The target is a phage gp6-like head-tail connector protein from Bacilli, or possibly one domain of it: MAEFITASELADELHIDQTPEELATLGALIKDASAIVRGSISPDLTEADALVKAPEQFNRLVGSVATSLYYDRALTNGFSHGQMIILQQITGIVKGGA

The starting design is a 70-residue minibinder: SFWDEPFGPDDVQLLVLQLNQLRALRRVGLMSAEDFRSNSRRVVARLAERSPEAARRADEEDARLERELQ

Co-folded model of the target and the binder:
């Protein structure tokens, strides 16, 4: 039952007006965040597999990274320590079978 | 800036961000040297298809990082 974060949900959490332009931007940033997160674990990890194996952690991290990209597209300081902790949780689940 | 738009999956900027994230994991000890080399090689190969100069600089940065960690 892996519900993936939507642009509308993220906009609500961030108090961003849900114009078509903002929703399109957030949707693309969610896809970018998914790619960065999955690439930090394994180049072969698909979004579907991540949602099956670690739905809560993956969804939360993708939302957090998309938020970071919204305010700093270059990710000037990389992932925060909290983002890194969640990333390691997902990595352990995906690679180690928790 | 030139990169106000979100990226695509093979966009040069996204590939560079992926490499920066791998380096961050390696630097703080959360990724082994073996995993770093394996993952970064694949990203650099894709980067080279888009920008050979960016790939060359990425190789130099990766080598510098490994020297610093020894």
């Amino acid at each position: 039952m892996a519900e993936f974060i939507t642009a509308s949900e993220l906009a609500d959490e961030l108090h961003i007006d849900q114009t078509p332009e903002e929703l399109a931007t957030l949707g693309a940033l969610i896809k970018d965040a998914s790619a960065i997160v999955r690439g930090s674990i394994s180049p072969d990890l698909t979004e579907a597999d991540a949602l099956v194996k670690a739905p809560e952690q993956f969804n939360r991290l993708v939302g957090s990274v998309a938020t970071s990209l919204y305010y700093d597209r270059a990710l000037t300081n990389g992932f925060s320590h909290g983002q890194m902790i969640i990333l390691q949780q997902i990595t352990g689940i995906v690679k180690g079978g928790a | 800036s030139f990169w106000d738009e979100p990226f695509g999956p093979d966009d040069v900027q996204l590939l560079v961000l992926q490499l920066n994230q791998l380096r961050a994991l390696r630097r703080v000890g959360l990724m082994s040297a073996e995993d770093f080399r394996s993952n970064s090689r694949r990203v650099v190969a894709r980067l080279a298809e888009r920008s050979p100069e960016a790939a060359r600089r990425a190789d130099e940065e990766d080598a510098r990082l490994e020297r610093e960690l020894q």

The site on the target combines helical residues, including Asp32, Ile36, Gly39, Ser40 and Met84, with loops around Pro43 and from Arg73 to Phe79. The binder's first helix lays Leu14, Leu17, Gln18, Gln21 and Leu25 across this surface, while its second helix reaches the target's Pro43 and Asp44. All structures and binding outcomes here are computed, and none has been tested by experiment. Each trial alters the best design so far, called the template, and is compared with it.

Trial 1 is Q18M, and predicted affinity following this substitution turns out much higher. Gln18, in the binder's first helix, packs on the target's Ile36 and hydrogen-bonds to the backbone of Ala35. Methionine gives up that bond but lies against both Ile36 and Gly39. Glycine has no side chain, so it leaves a shallow space that a flexible, nonpolar group plausibly fills well. Elsewhere, binder Trp3 gains target Pro43 and binder Asn20 gains Leu75 and Thr76, while binder Leu25 loses Leu87 and the salt bridges to target Asp44 and Lys95 disappear. Q18M becomes the template.

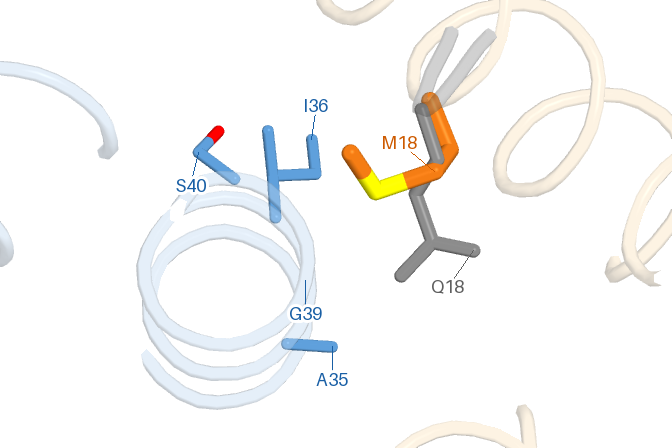
Q18M beside target Ala35, Ile36, Gly39 and Ser40, with the old side chain gray, the new one orange and target residues blue. Dashes in these pictures mark polar contacts in a single prediction; only those that persist from model to model count as bonds in the text.

In trial 2, if the binder is given W3F, it will likely bind much worse. Both rings, in the binder's opening loop, pack on the target's Pro43, but binder Asn20 loses its hydrogen bond to the backbone of target Leu75. These contacts do little to explain so large a drop. The template stands.

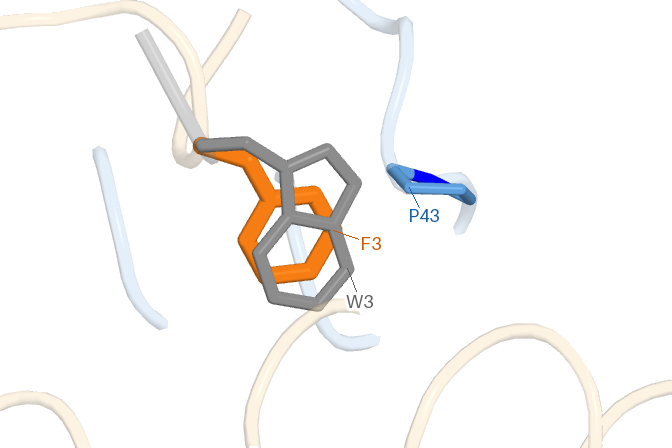
W3F beside target Pro43.

Trial 3, variant N39D, scored against the target, shows a large loss in predicted affinity. Asn39, in the binder's second helix, only grazes the target's Pro43, yet with aspartate the model cannot place the binder reliably. The shape is nearly the same, so the added negative charge is a suspect, though the contacts reveal no mechanism. Asn39 stays.

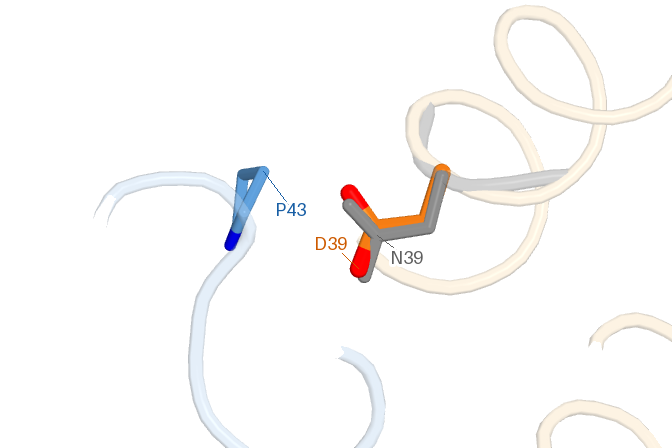
N39D, overlaid on the template's pose, beside target Pro43.

As for trial 4, N20V with L22A, the binder ends up binding far worse in the prediction. Binder Asn20 hydrogen-bonds to the backbone of target Ala74 and Leu75 and packs against Leu75 and Thr76, whereas binder Leu22 just brushes Gly39. Valine's side chain cannot form such bonds, which may be why no dependable complex emerges, but the substitutions are not tested separately. Neither is kept.

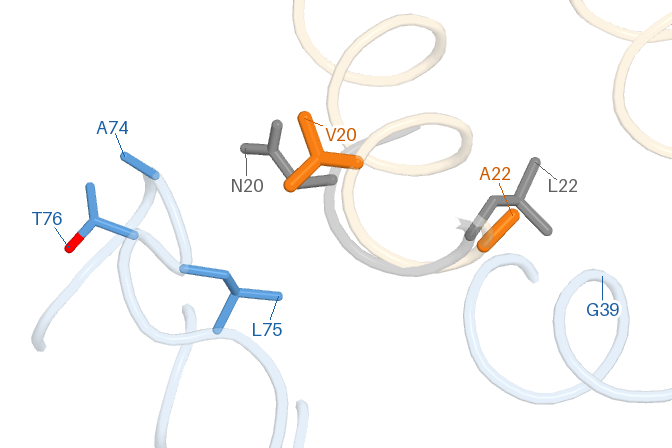
N20V and L22A with target Gly39, Ala74, Leu75 and Thr76.

Trial 5 is L17A, and what it does to predicted binding is strengthen it. Leu17, in the binder's first helix, presses on the target's Ile36, Leu69, Ala74 and Leu75. Alanine touches these and Arg73 only lightly. Binder Gln13 now packs on that arginine, although binder Asn20 loses its bond to Leu75. Leucine may be slightly too large here, with a small, helix-favoring residue letting its neighbors settle better. L17A joins Q18M in the template.

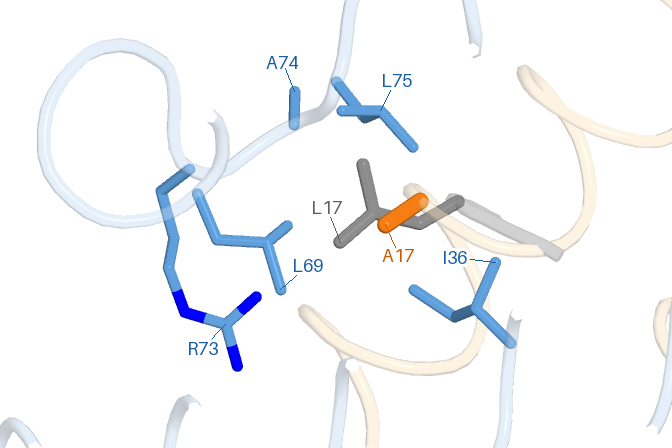
L17A among target Ile36, Leu69, Arg73, Ala74 and Leu75.

Trial 6 combines D10E and N39D, after which predicted affinity turns out much lower. The binder's loop residue Asp10 has only a glancing contact with target Arg73, and binder Asn39 now has no consistent partner. The variant finds no convincing binding position. This echoes N39D alone in trial 3, so D10E need not be responsible. Both are dropped.

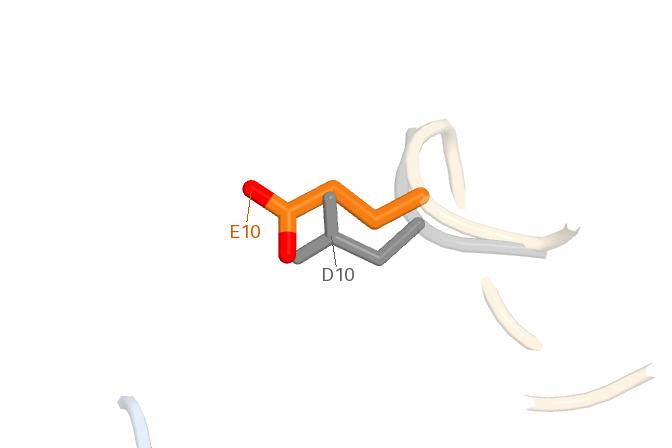
D10E, overlaid on the template's pose, with no target residue close enough to draw.

If the binder is given L14H and R42H, in trial 7, it will likely bind far worse. Leu14, in the binder's first helix, rests on target Asp32 and Ile36, while Arg42, in the second, skims Pro43. The variant's placement is uncertain. A polar imidazole ring may be a poor replacement for leucine against Ile36, but R42H could also contribute. The template is unchanged.

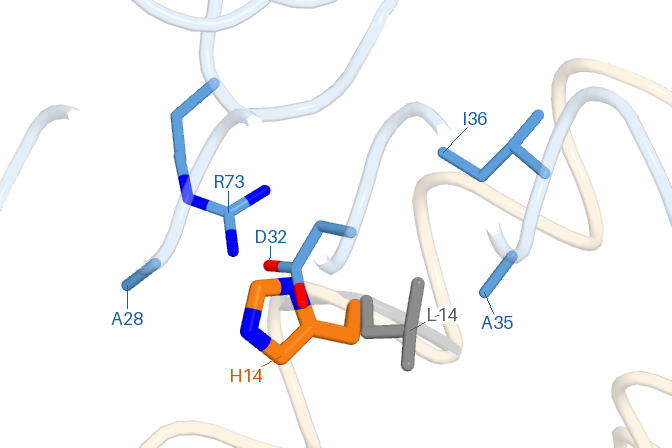
L14H, overlaid on the template's pose, near target Ala28, Asp32, Ala35, Ile36 and Arg73.

Variant A24Q, scored against the target in trial 8, shows essentially no change in predicted affinity. Ala24, in the binder's first helix, lightly meets target Asn77, Gly78 and Met84. Glutamine packs more fully on them, and binder Ala17 firms up against target Ala74. The cost of confining a flexible polar side chain may cancel the extra packing. Ala24 remains.

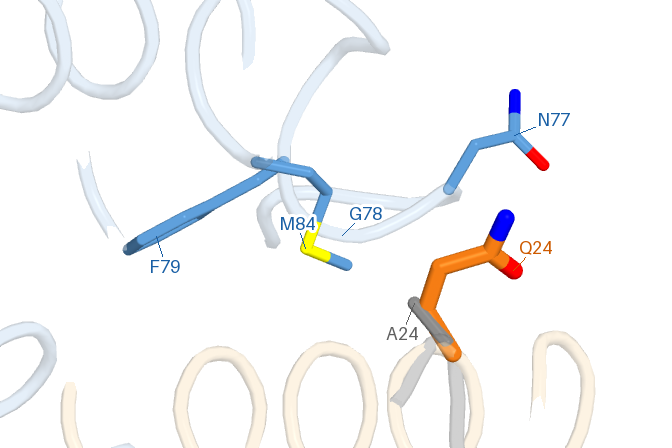
A24Q beside target Asn77, Gly78, Phe79 and Met84.

As for N39D alone on the current template, in trial 9, the binder ends up with weaker predicted binding, though the drop is smaller than in trial 3. Neither asparagine nor aspartate holds a lasting contact with the target, and the only gain is binder Ala17 packing on target Ala74. The contacts leave the penalty unexplained, and the substitution is set aside.

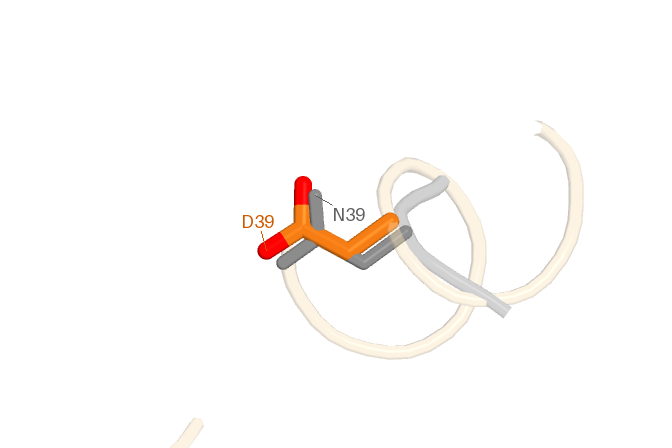
N39D, with no target residue close enough to draw.

Trial 10 pairs E5Q with Q21H, and what they do to predicted binding is weaken it sharply. The binder's loop residue Glu5 forms a salt bridge with target Arg38. Binder Gln21 packs on target Ile36 and Phe79 and hydrogen-bonds to both Ser40 and the Phe79 backbone. The variant has no trustworthy docked structure. A rigid histidine may be unable to reproduce the reach and bonding of glutamine's amide, though the salt bridge is removed too. Neither substitution is carried forward.

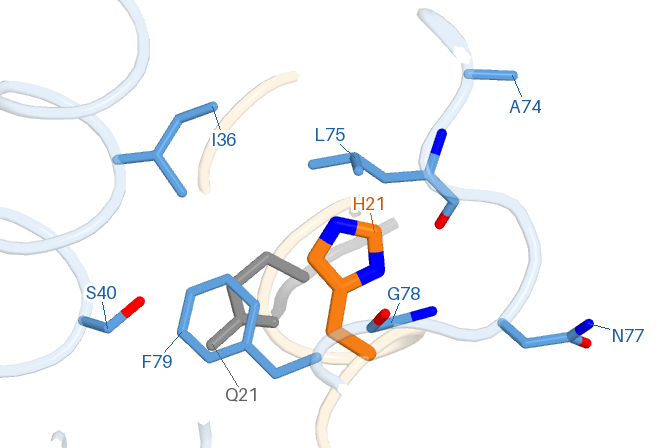
Q21H among target Ile36, Ser40, Ala74, Leu75, Asn77, Gly78 and Phe79.

In trial 11, predicted affinity following E5D turns out about the same. The shorter aspartate no longer holds the target's Arg38, while binder Trp3 gains contact with target Gly39. The salt bridge therefore looks dispensable, which points toward Q21H as the likelier cause in trial 10. The template keeps Glu5.

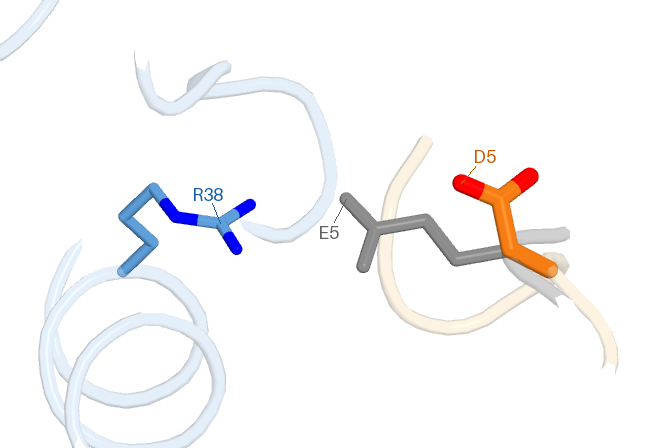
E5D beside target Arg38.

If the binder is given L14N and L30N, as in trial 12, it will likely bind much worse. Binder Leu14 covers target Asp32 and Ile36, and Leu30, in the loop after the binder's first helix, leans on target Gln88. With both made smaller and polar, the model settles on no clear arrangement. Lost nonpolar packing is a reasonable explanation, although it cannot be assigned to either position. Both leucines stay.

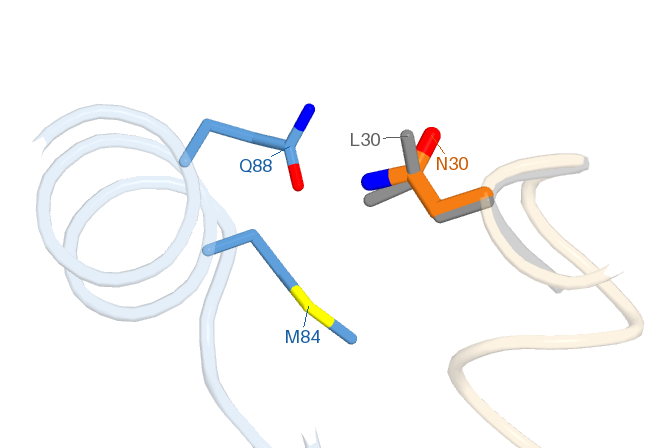
L30N, overlaid on the template's pose, beside target Met84 and Gln88.

Trial 13 scores the variant carrying S1A and Q21H against the target and finds a large loss in predicted affinity. Binder Ser1 hydrogen-bonds to the backbone of target Pro43, and binder Gln21 links target Ser40 and Phe79. The variant cannot be positioned with confidence. Q21H is shared with trial 10, which strengthens the suspicion against it without clearing S1A. The template stands.

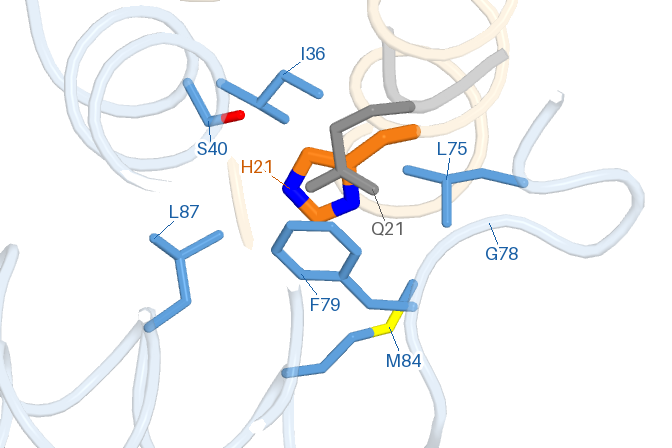
Q21H among target Ile36, Ser40, Leu75, Gly78, Phe79, Met84 and Leu87.

As for M31L, in trial 14, the binder is expected to end up binding about as well as before. Met31, in the loop between the binder's first two helices, just reaches target Ser40, and leucine makes no regular contact. So marginal a touch apparently contributes little. Met31 is retained.

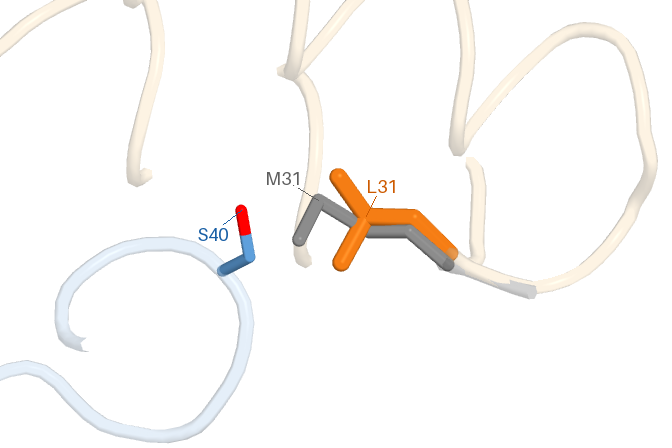
M31L beside target Ser40.

What L25W does to predicted binding, in trial 15, is weaken it greatly. Leu25, in the binder's first helix, fits against target Ser40 and Met84. With tryptophan, no credible complex is found. Its broad, rigid ring is probably too bulky for this space, even though it is also hydrophobic. Leu25 stays.

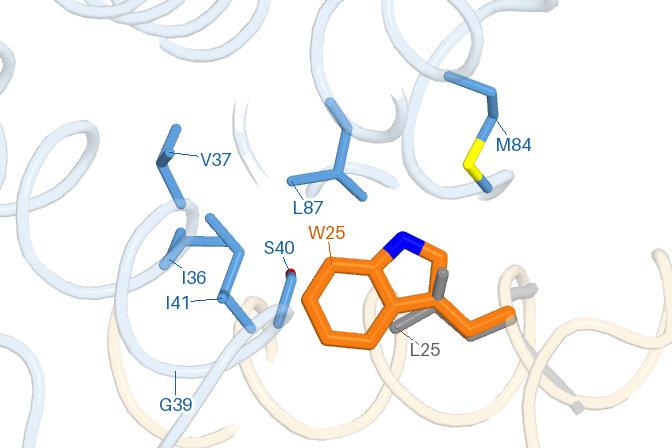
L25W, overlaid on the template's pose, among target Ile36, Val37, Gly39, Ser40, Ile41, Met84 and Leu87.

Predicted affinity following V16I, in trial 16, turns out essentially unchanged. At this position in the binder's first helix, valine and isoleucine both make only faint contact with target Ala74. The extra carbon seems to find nothing useful to pack against, and the template keeps valine.

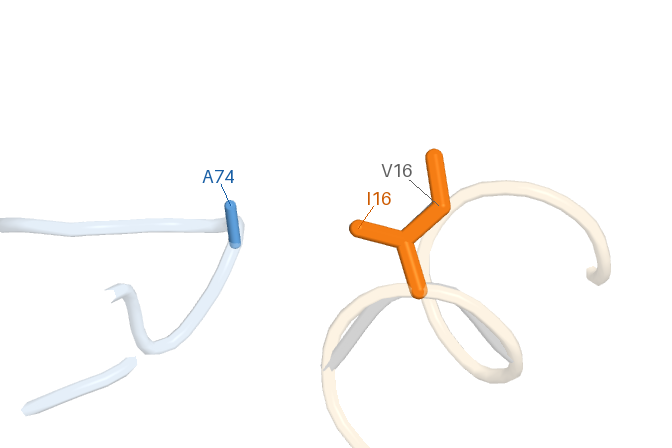
V16I beside target Ala74.

In trial 17, if the binder is given Q21D, it will likely bind far worse. The model no longer docks it reliably, and this time position 21 alone has changed. Aspartate is shorter than glutamine, lacks its hydrogen-bond donor and would bring a charge next to the target's nonpolar Ile36 and Phe79. Together with the histidine variants, this suggests that reaching both target Ser40 and the Phe79 backbone takes glutamine's length and neutral amide. Gln21 remains.

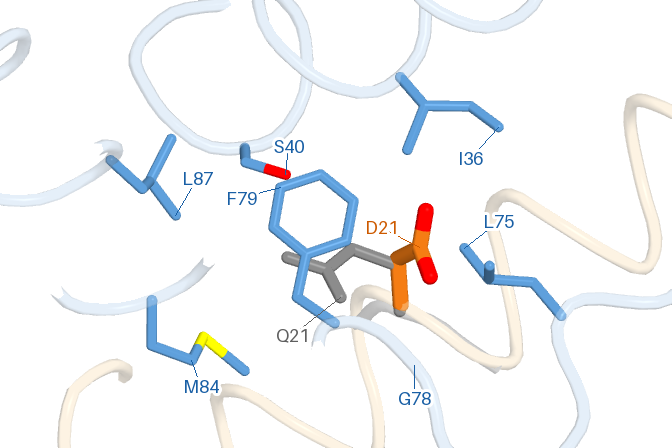
Q21D, overlaid on the template's pose, among target Ile36, Ser40, Leu75, Gly78, Phe79, Met84 and Leu87.

The variant carrying W3F and D10E, scored against the target in trial 18, shows a gain in predicted affinity. Binder Phe3 packs on target Pro43 as tryptophan does, and binder Glu10 gives up aspartate's faint contact with target Arg73. These contacts do not account for the gain, and neither substitution can be credited alone. W3F fares badly in trial 2, so its effect appears to depend on context, whether that is D10E, L17A or both. The pair enters the template.

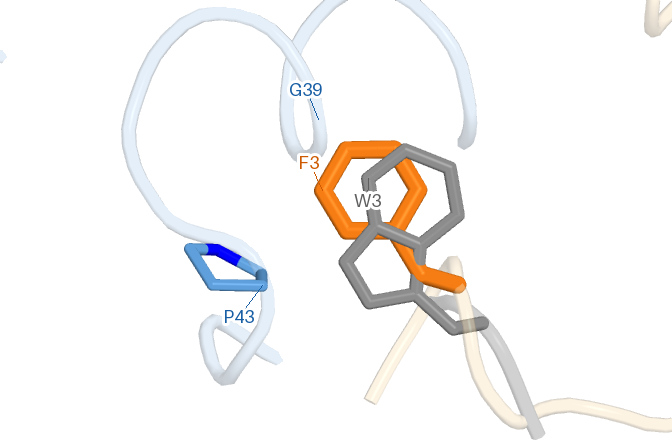
W3F beside target Gly39 and Pro43.

The best design carries W3F, D10E, L17A and Q18M. It is predicted to bind far better than the starting design, and its interface is modelled with confidence.

Its sequence is: SFFDEPFGPEDVQLLVAMLNQLRALRRVGLMSAEDFRSNSRRVVARLAERSPEAARRADEEDARLERELQ

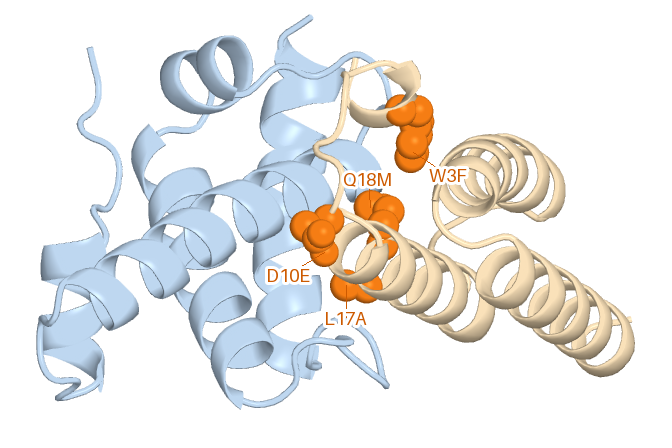
The whole final complex, with the target pale blue, the binder pale orange and the side chains that differ from the start as orange spheres.

The predictions favor a binder helix that surrounds the target's Ile36 with side chains of well-matched size. On the binder, that means a flexible nonpolar methionine at 18, over target Ile36 and Gly39, a small alanine at 17, against Ala74, and leucine at 25, against Ser40 and Met84. Position 21 is best left as glutamine, hydrogen-bonded to target Ser40 and the Phe79 backbone. Binder Leu14 on target Asp32 and Ile36, Asn20 on the Ala74 backbone and Leu30 on Gln88 also seem worth keeping, though each is altered only alongside another substitution.

Around this core, binder Gln13 packs on target Arg73, and the binder's opening loop holds target Pro43 through hydrogen bonds from Ser1 and Phe2 and an aromatic ring at 3. Phenylalanine is favored there only in the design that also has Glu10 and Ala17. The substitutions tried at binder positions 5, 16, 24 and 31, taken singly, make little predicted difference, and the salt bridges seen along the way appear expendable. The predictions argue against tryptophan at 25, aspartate and probably histidine at 21, and aspartate at 39, even though that position has little or no contact with the target.